Substitutions in a minibinder against a Blastocystis hominis armadillo repeat protein

The target is the armadillo repeat-containing domain-containing protein of Blastocystis hominis.

Target sequence: MFATESYVQSRKGGRGTSRFDYLQQLITEYQDTSKQEARRQIIANLANFAYDPYNYAIMSELNILDLFLDGLEEEDELIVEFAIGGICNCICYPAFSELVVSEKANLKNMIRLLSSTNENTLISAMATLYYLMDYPQGLTILSKASVQTAMPR

Starting binder: MVRFADLTPLGQAIAVFLRFRLILSADGSSSREFTPEEKAELRAAFETYSDKGLDDFLPPELRERIR

A model of the two together, with the target as the first chain:
């Protein structure tokens, strides 16, 4: 049994602890690098991890959703695309949807993405906002002005 | 805040879908009839999605209302 666990630990690239360390390393590099292309590649990689529900608990412990939410405020269009794509990939996890709707700024930042010319950003923002309208907070913020102000009068 | 006219066609279609989703939620009934102007808006938004090959992403509850 312990030999099996030791073998599993040596191959932790596919397990929670080594995956935890790998994801932590990506977050640290994202924060530290001055190279914008590296930042784009790292956040895209993090967004790919958000497809797999196996990663949700680790992502929650590492605050990866906050990294995506901060990414929505970036000027770099690819950072924004990968950030909203990452959110969209994992928004179904209740801890994440509750975190997003707990702060009005998150919803307002997603609504601002509707002005993007990037079609992937638009599709991801739509899917995320449409899902969040199942929450009272999502309905309330969207009813107040942002979507209606964007509508013809 | 972004004006509707400044959105791309895809952005305009999305804004229409979100507004109509709000209308269905606000009236508390999925049987509310849309006005002819509302139906025309929905048809245009559906055409925009169809032109981009996004039919699989169309909101099904809104599709029934454009007859």
């Amino acid at each position: 049994m312990f030999a099996t666990e030791s073998y599993v630990q040596s191959r932790k690239g596919g397990r929670g602890t080594s995956r935890f360390d790998y994801l932590q390393q990506l977050i640290t590099e994202y924060q530290d690098t001055s190279k914008q292309e590296a930042r784009r590649q790292i956040i895209a990689n993090l967004a790919n991890f958000a497809y797999d529900p196996y990663n949700y608990a680790i992502m929650s412990e590492l605050n990866i959703l906050d990294l995506f939410l901060d990414g929505l405020e970036e000027e770099d269009e690819l950072i924004v695309e990968f950030a909203i794509g990452g959110i969209c990939n994992c928004i179904c996890y209740p801890a994440f949807s509750e975190l997003v709707v707990s702060e009005k700024a998150n919803l307002k930042n997603m609504i601002r993405l509707l002005s993007s010319t990037n079609e992937n950003t638009l599709i991801s923002a739509m899917a995320t906002l449409y899902y969040l309208m199942d929450y009272p907070q999502g309905l309330t913020i969207l009813s107040k002005a942002s979507v209606q102000t964007a509508m013809p009068r | 805040m972004v004006r509707f006219a400044d959105l791309t066609p895809l952005g305009q279609a999305i804004a229409v879908f979100l507004r109509f989703r709000l209308i269905l939620s606000a009236d508390g009934s999925s049987s509310r009839e849309f006005t002819p102007e509302e139906k025309a808006e929905l048809r245009a938004a559906f055409e925009t999605y169809s032109d981009k090959g996004l039919d699989d992403f169309l909101p099904p509850e809104l599709r029934e209302r454009i007859r």

All structures and effects are computed predictions, with nothing measured in a laboratory.

The first mutant combines Val2→Thr and Leu18→Trp. Binder loop residue Val2 touches target Ser115, while Leu18, in helix 1, rests against target Leu114, Tyr130 and Val147. The predicted consequence is severely impaired binding. No reliable complex emerges. Tryptophan may be too bulky here, but the two effects cannot be separated.

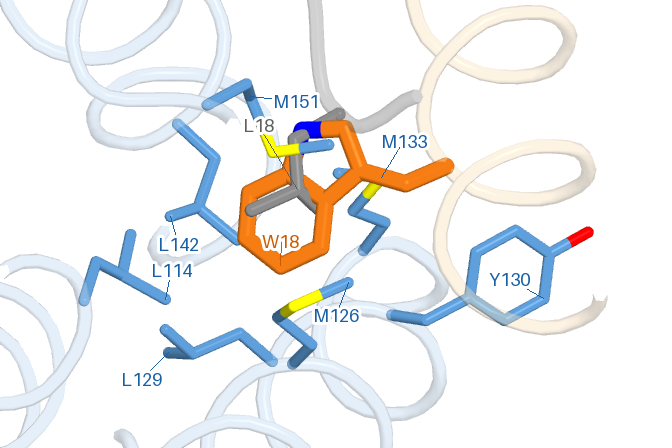
Leu18→Trp, with the old side chain gray, the new one orange, and target residues including Leu114, Tyr130 and Met133 blue. Throughout, dashed lines are the polar contacts of just the one model drawn; the discussion ignores those that don't recur across predictions.

Leu18→Phe alters the same leucine alone. This mutant performs far worse in the calculations than the current lead, still the starting design. The ring reaches target Leu114, Met126, Leu129, Tyr130, Met133 and Leu142, but binder Leu22 loses Leu142. The larger side chain probably crowds its neighbor despite touching more of the target.

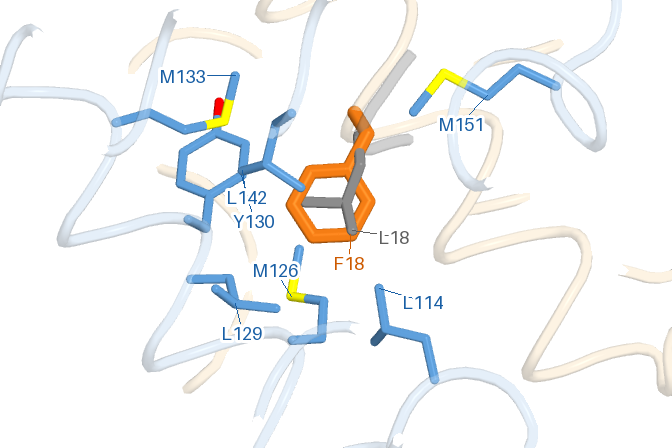
Leu18→Phe among target Leu114, Met126, Tyr130 and Leu142.

Phe4→Asn and Arg21→His replace a loop residue lying on target Ala150, Met151 and Pro152, and a helix 1 residue that contacts target Tyr130 and Met133 and forms a salt bridge with Asp134. Calculations indicate that the pair strongly disfavors complex formation. The binder cannot be placed with confidence, and losing either the aromatic packing or the charge pairing could be responsible.

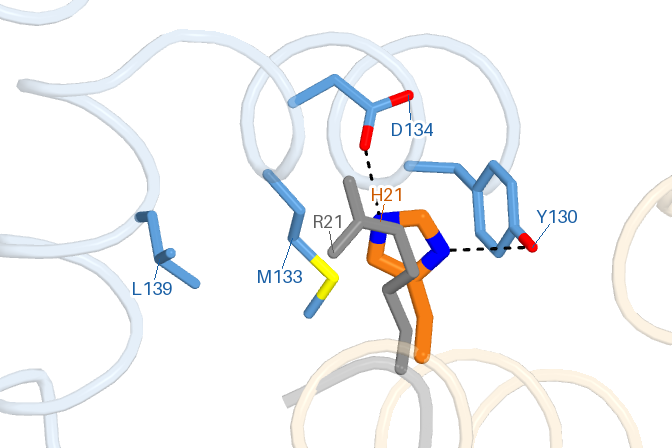
Arg21→His beside target Tyr130, Met133 and Asp134.

Leu18→Ile reshapes the side chain facing target Leu114, Tyr130 and Val147, while Tyr49→Ile replaces a helix 2 ring that grazes target Met126. Introducing both is expected to lower binding. Ile18 trades its former partners for target Met133, Ile49 makes no lasting contact, and binder Phe4 and Arg19 lose target Met151. Branching near the backbone may fit poorly at either site.

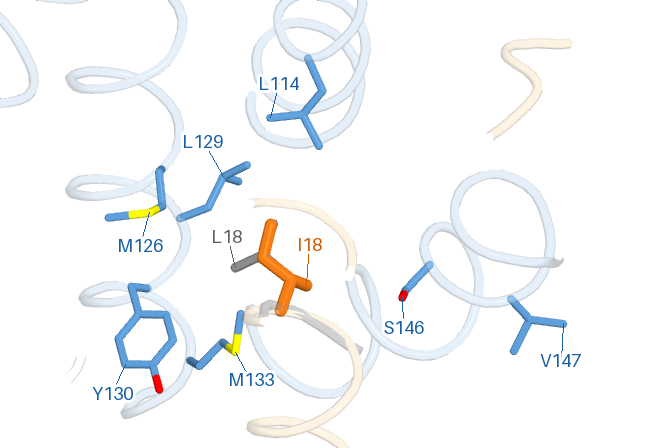
Leu18→Ile with target Leu114, Tyr130, Met133 and Val147.

Ile14→Tyr is paired with Glu61→Ala. Ile14, in helix 1, sits against target Leu122 and Met126, and Glu61, in helix 3, hydrogen-bonds to target Tyr130. Relative to the current lead, the mutant is predicted to bind far worse. It yields no dependable structure, leaving both crowding and the lost hydrogen bond as possible causes.

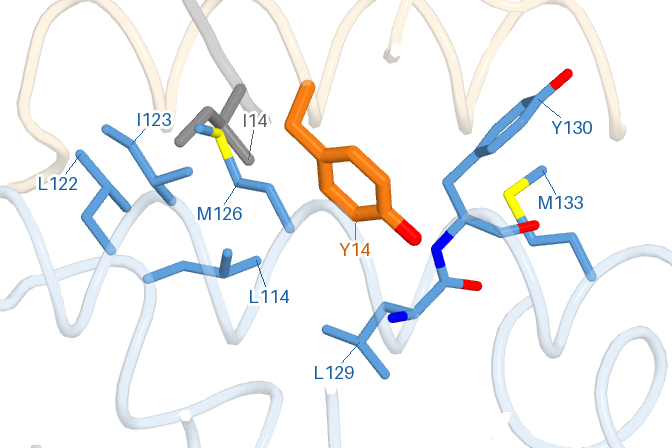
Ile14→Tyr near target Leu122, Met126, Tyr130 and Met133.

Ile14→Tyr alone changes the contact with target Leu122 and Met126 while retaining binder Glu61. The design becomes a much weaker predicted binder, again without a credible complex. Tyrosine is therefore sufficient for the damage, probably because its large, polar-tipped ring fits this nonpolar patch poorly. The effect of Glu61→Ala remains unknown.

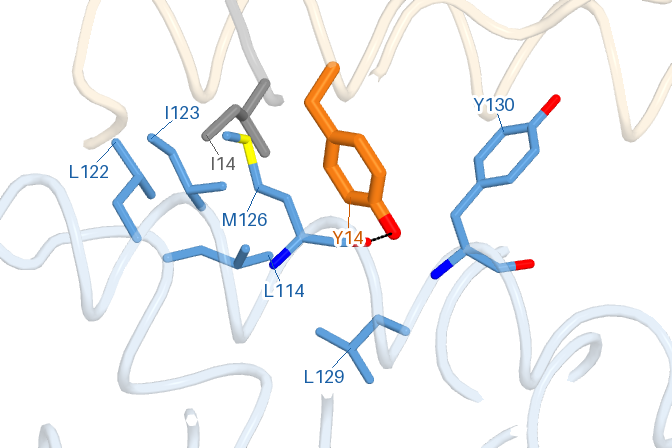
Ile14→Tyr among target Leu114, Leu122 and Met126.

Leu62→Val shortens a helix 3 residue that only brushes target Tyr130. What follows is a large computed loss of binding. Valine has no persistent target contact, but so small a change at the interface does not explain the result.

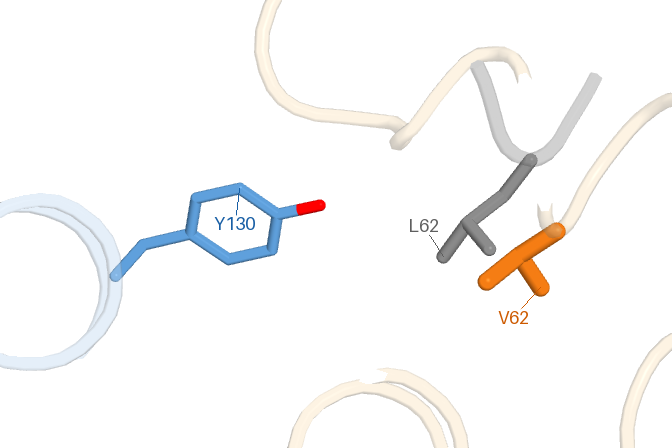
Leu62→Val beside target Tyr130.

Val16→Tyr enlarges a helix 1 residue with no regular partner on the target. In the model, this mutant fares much worse than the current lead. Tyr16 reaches target Pro152, binder Val2 gains a backbone hydrogen bond with target Ala150, and binder Leu18 meets target Met133. These gains leave the decline unexplained.

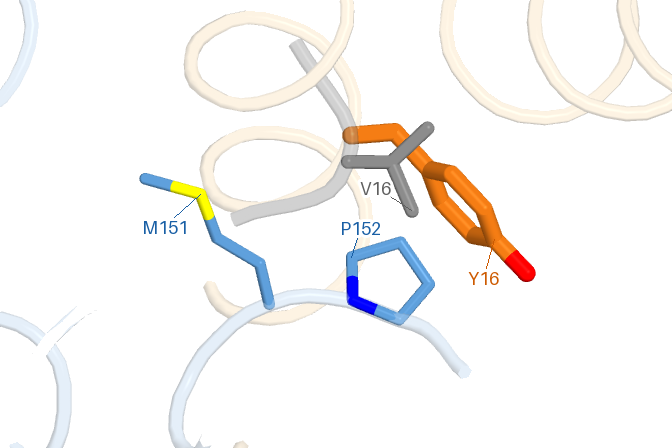
Val16→Tyr near target Met151 and Pro152.

Leu7→Ile alters a loop residue resting on target Ser115. The calculations find complex formation heavily disfavored. Ile7 loses steady contact, the binder shifts, and its Phe4 leaves target Ala150 and Met151. Leucine's shape may help position the whole N-terminal loop.

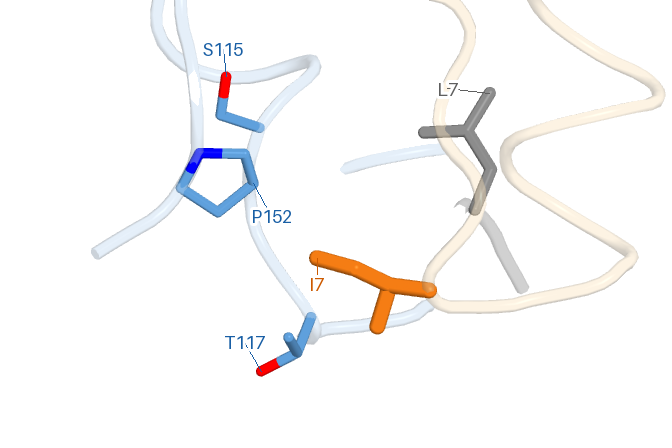
Leu7→Ile near target Ser115, Thr117 and Pro152, with the old binder laid onto the new pose.

Met1→Asp replaces the terminal residue touching target Thr149, and Ala26→Val changes a helix 1 residue without stable target contact. Together they are predicted to raise binding, and this mutant becomes the current lead. Asp1 only skims target Ser146 and Val26 stays off the interface, but binder Leu18 gains target Met133 and binder Leu62 settles on target Tyr130. The benefit may be indirect and cannot be assigned to either substitution.

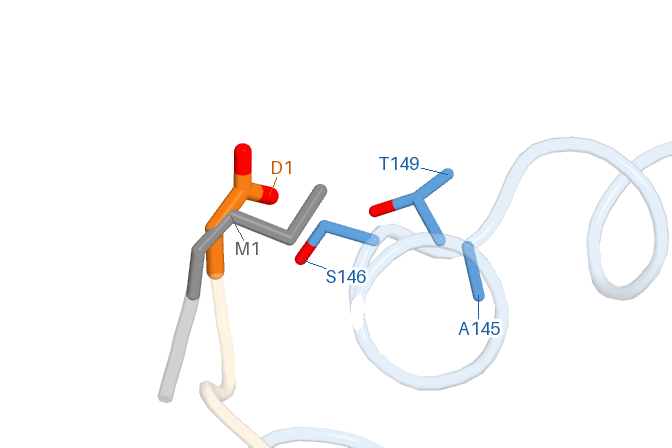
Met1→Asp beside target Ala145, Ser146 and Thr149.

Arg21→Tyr replaces the arginine that lies along target Tyr130 and Met133 and pairs with Asp134. Compared with the current lead, modelled binding is far poorer. Tyrosine keeps the packing but cannot form the salt bridge, and binder Leu18, Pro59 and Glu61 lose their packing against target Tyr130. Arginine's charge and flexibility both plausibly matter.

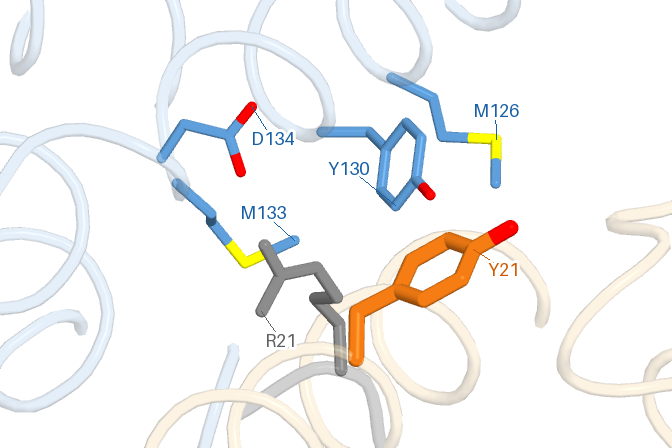
Arg21→Tyr with target Tyr130, Met133 and Asp134.

Arg21→Gly removes that same side chain, while Leu22→Tyr enlarges its helix 1 neighbor, whose contacts include target Met133, Leu142 and Ser143. With both introduced, the binder is expected to be much weaker. Gly21 scarcely reaches the target, and Tyr22 meets target Leu139 and Ser143 but not Met133 or Leu142. Lost charge, altered packing and glycine's tendency to loosen helices could each contribute.

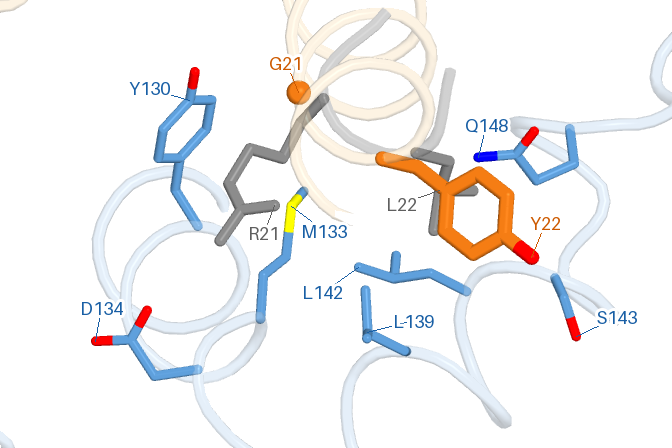
Arg21→Gly and Leu22→Tyr near target Met133, Asp134, Leu139 and Leu142.

Tyr49→Phe removes the hydroxyl from the helix 2 ring that lightly touches target Met126. The predicted result is enhanced binding, and the substitution joins Asp1 and Val26 in the current lead. Phe49 packs against target Ile123 and Met126, and binder Leu7 gains target Leu114. Without a polar tip, the ring probably settles more easily onto this hydrophobic surface.

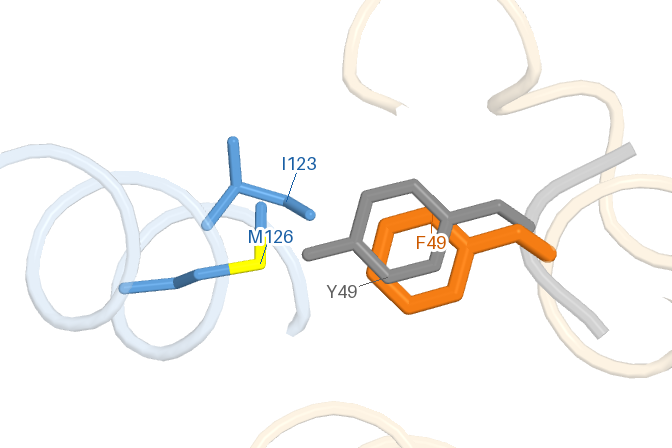
Tyr49→Phe beside target Ile123 and Met126.

Arg19→Phe replaces a helix 1 residue that lies on target Met151 and hydrogen-bonds to the backbone of Pro152. Its computed performance falls far below that of the current lead. No trustworthy binding arrangement is found. Phenylalanine cannot donate that hydrogen bond, which may help secure the target's C-terminal tail.

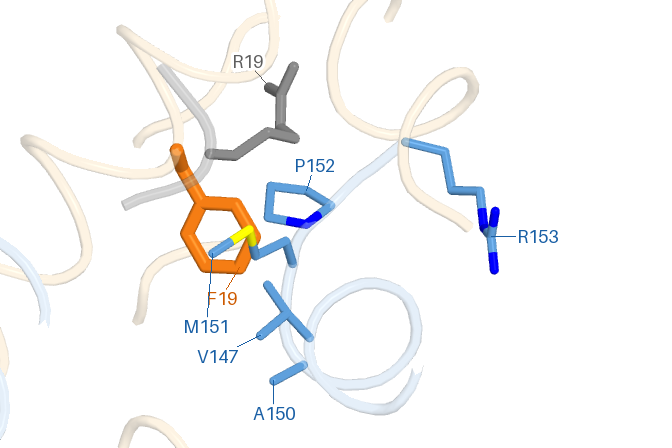
Arg19→Phe, laid onto the earlier design's pose, near target Met151, Pro152 and Arg153.

Ile14→Phe puts a ring where isoleucine now touches target Leu114, Leu122 and Met126. Calculations indicate that this strongly disfavors the complex. Phe14 gains target Leu129 and Tyr130 but leaves Leu122, while binder Leu18 loses Leu129 and Tyr130. The ring appears to intrude on Leu18's space, suggesting that bulk also underlies the tyrosine result.

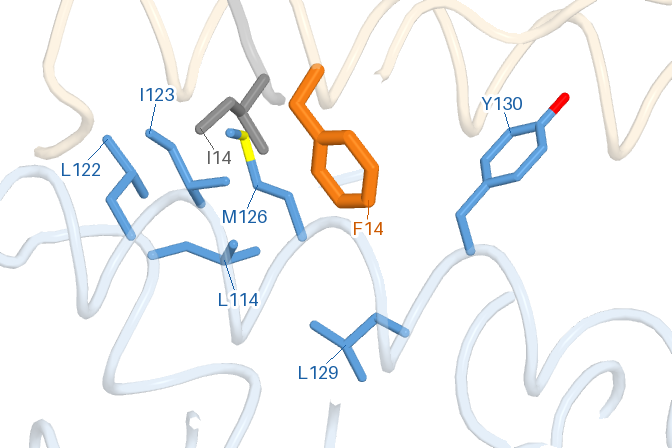
Ile14→Phe among target Leu122, Met126, Leu129 and Tyr130.

Arg19→Gln and Arg21→Asn replace the arginines that engage the target's Pro152 backbone and Asp134, respectively. Introducing them is predicted to lower binding sharply. The complex is too uncertain to interpret, but shorter, neutral amides probably cannot reproduce the arginines' reach and charge.

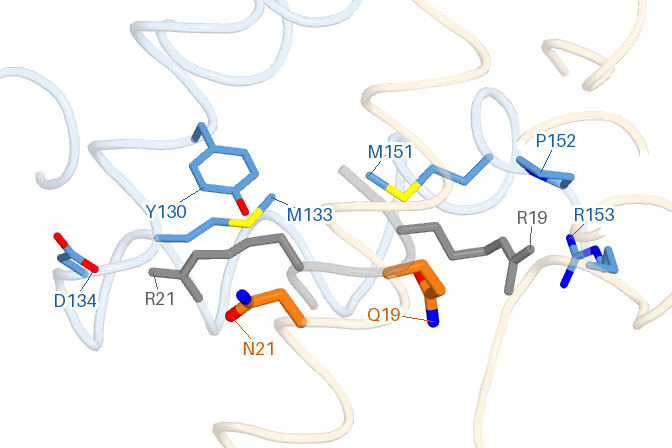
Arg19→Gln and Arg21→Asn, laid onto the earlier design's pose, with target Asp134, Met151 and Pro152.

Ser25→Arg lengthens a helix 1 residue touching target Leu139. The mutant is expected to bind about as well as the current lead and is not retained. Arg25 keeps that contact and adds a salt bridge to target Asp134, while binder Glu61 loses packing against target Tyr130. The bridge may add little because binder Arg21 already pairs with that aspartate.

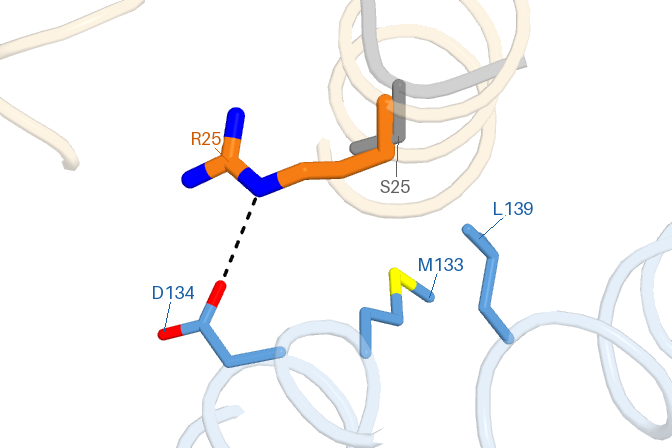
Ser25→Arg beside target Met133, Asp134 and Leu139.

Leu22→Ile reshapes the side chain contacting target Met133, Leu142, Ser143 and Met151. The modelled binder becomes neither tighter nor weaker, and the current lead stands. Ile22 keeps all these partners except Met151, suggesting that this site accepts either aliphatic shape.

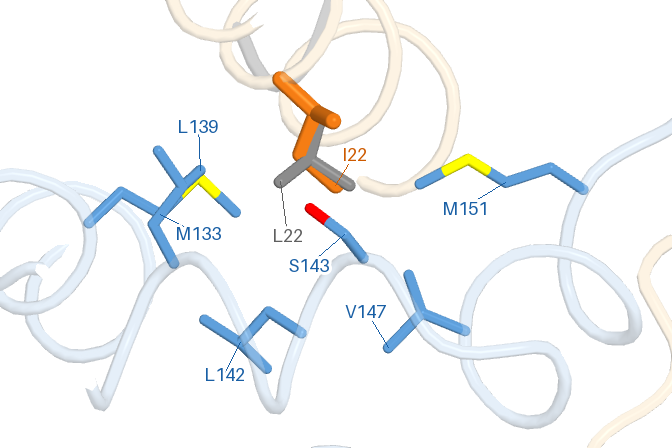
Leu22→Ile among target Met133, Leu142, Ser143 and Met151.

Arg19→Tyr changes the residue holding target Met151 and Pro152, and Phe46→Val shrinks a helix 2 residue with no consistent target contact. The predicted effect is impaired binding. Tyr19 keeps Met151 but lacks the hydrogen bond to Pro152, and binder Val2 moves from target Ile111 and Arg112 to Ser115. Either the missing bond or altered packing within the binder could be the cause.

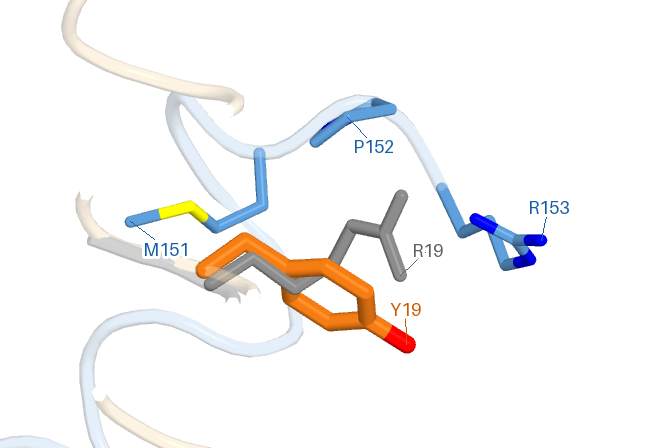
Arg19→Tyr near target Met151, Pro152 and Arg153.

The best design carries Met1→Asp, Ala26→Val and Tyr49→Phe. It has a confidently modelled interface and is predicted to bind far better than the starting design.

Final binder: DVRFADLTPLGQAIAVFLRFRLILSVDGSSSREFTPEEKAELRAAFETFSDKGLDDFLPPELRERIR

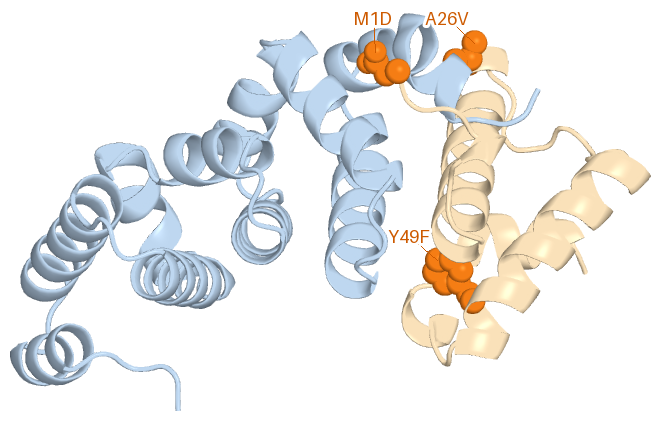
The final complex, with the target pale blue, the binder pale orange and the side chains that differ from the start as orange spheres.

The predictions favor a binder whose helix 1 presents medium-sized aliphatic side chains to the target's hydrophobic surface around Leu114, Leu122, Met126, Tyr130, Met133 and Leu142. That means isoleucine at 14, leucine at 18, and either at 22. Alongside them, binder Arg21 pairs with target Asp134, and binder Arg19 hydrogen-bonds to the backbone of target Pro152. Helix 2 is best served by a nonpolar ring at 49, against target Ile123 and Met126. In the favored N-terminal loop, Leu7 rests on target Leu114 and Ser115, while Val2 and Phe4 hold the target's tail. Asp1 and Val26 are supported only as a pair.

The predictions argue against aromatic rings at binder positions 14 and 18, tyrosine at 16, and replacing Arg19 or Arg21 with uncharged residues. Even the conservative Leu7→Ile and Leu62→Val carry large computed penalties, and extra contacts alone do not ensure better predicted binding.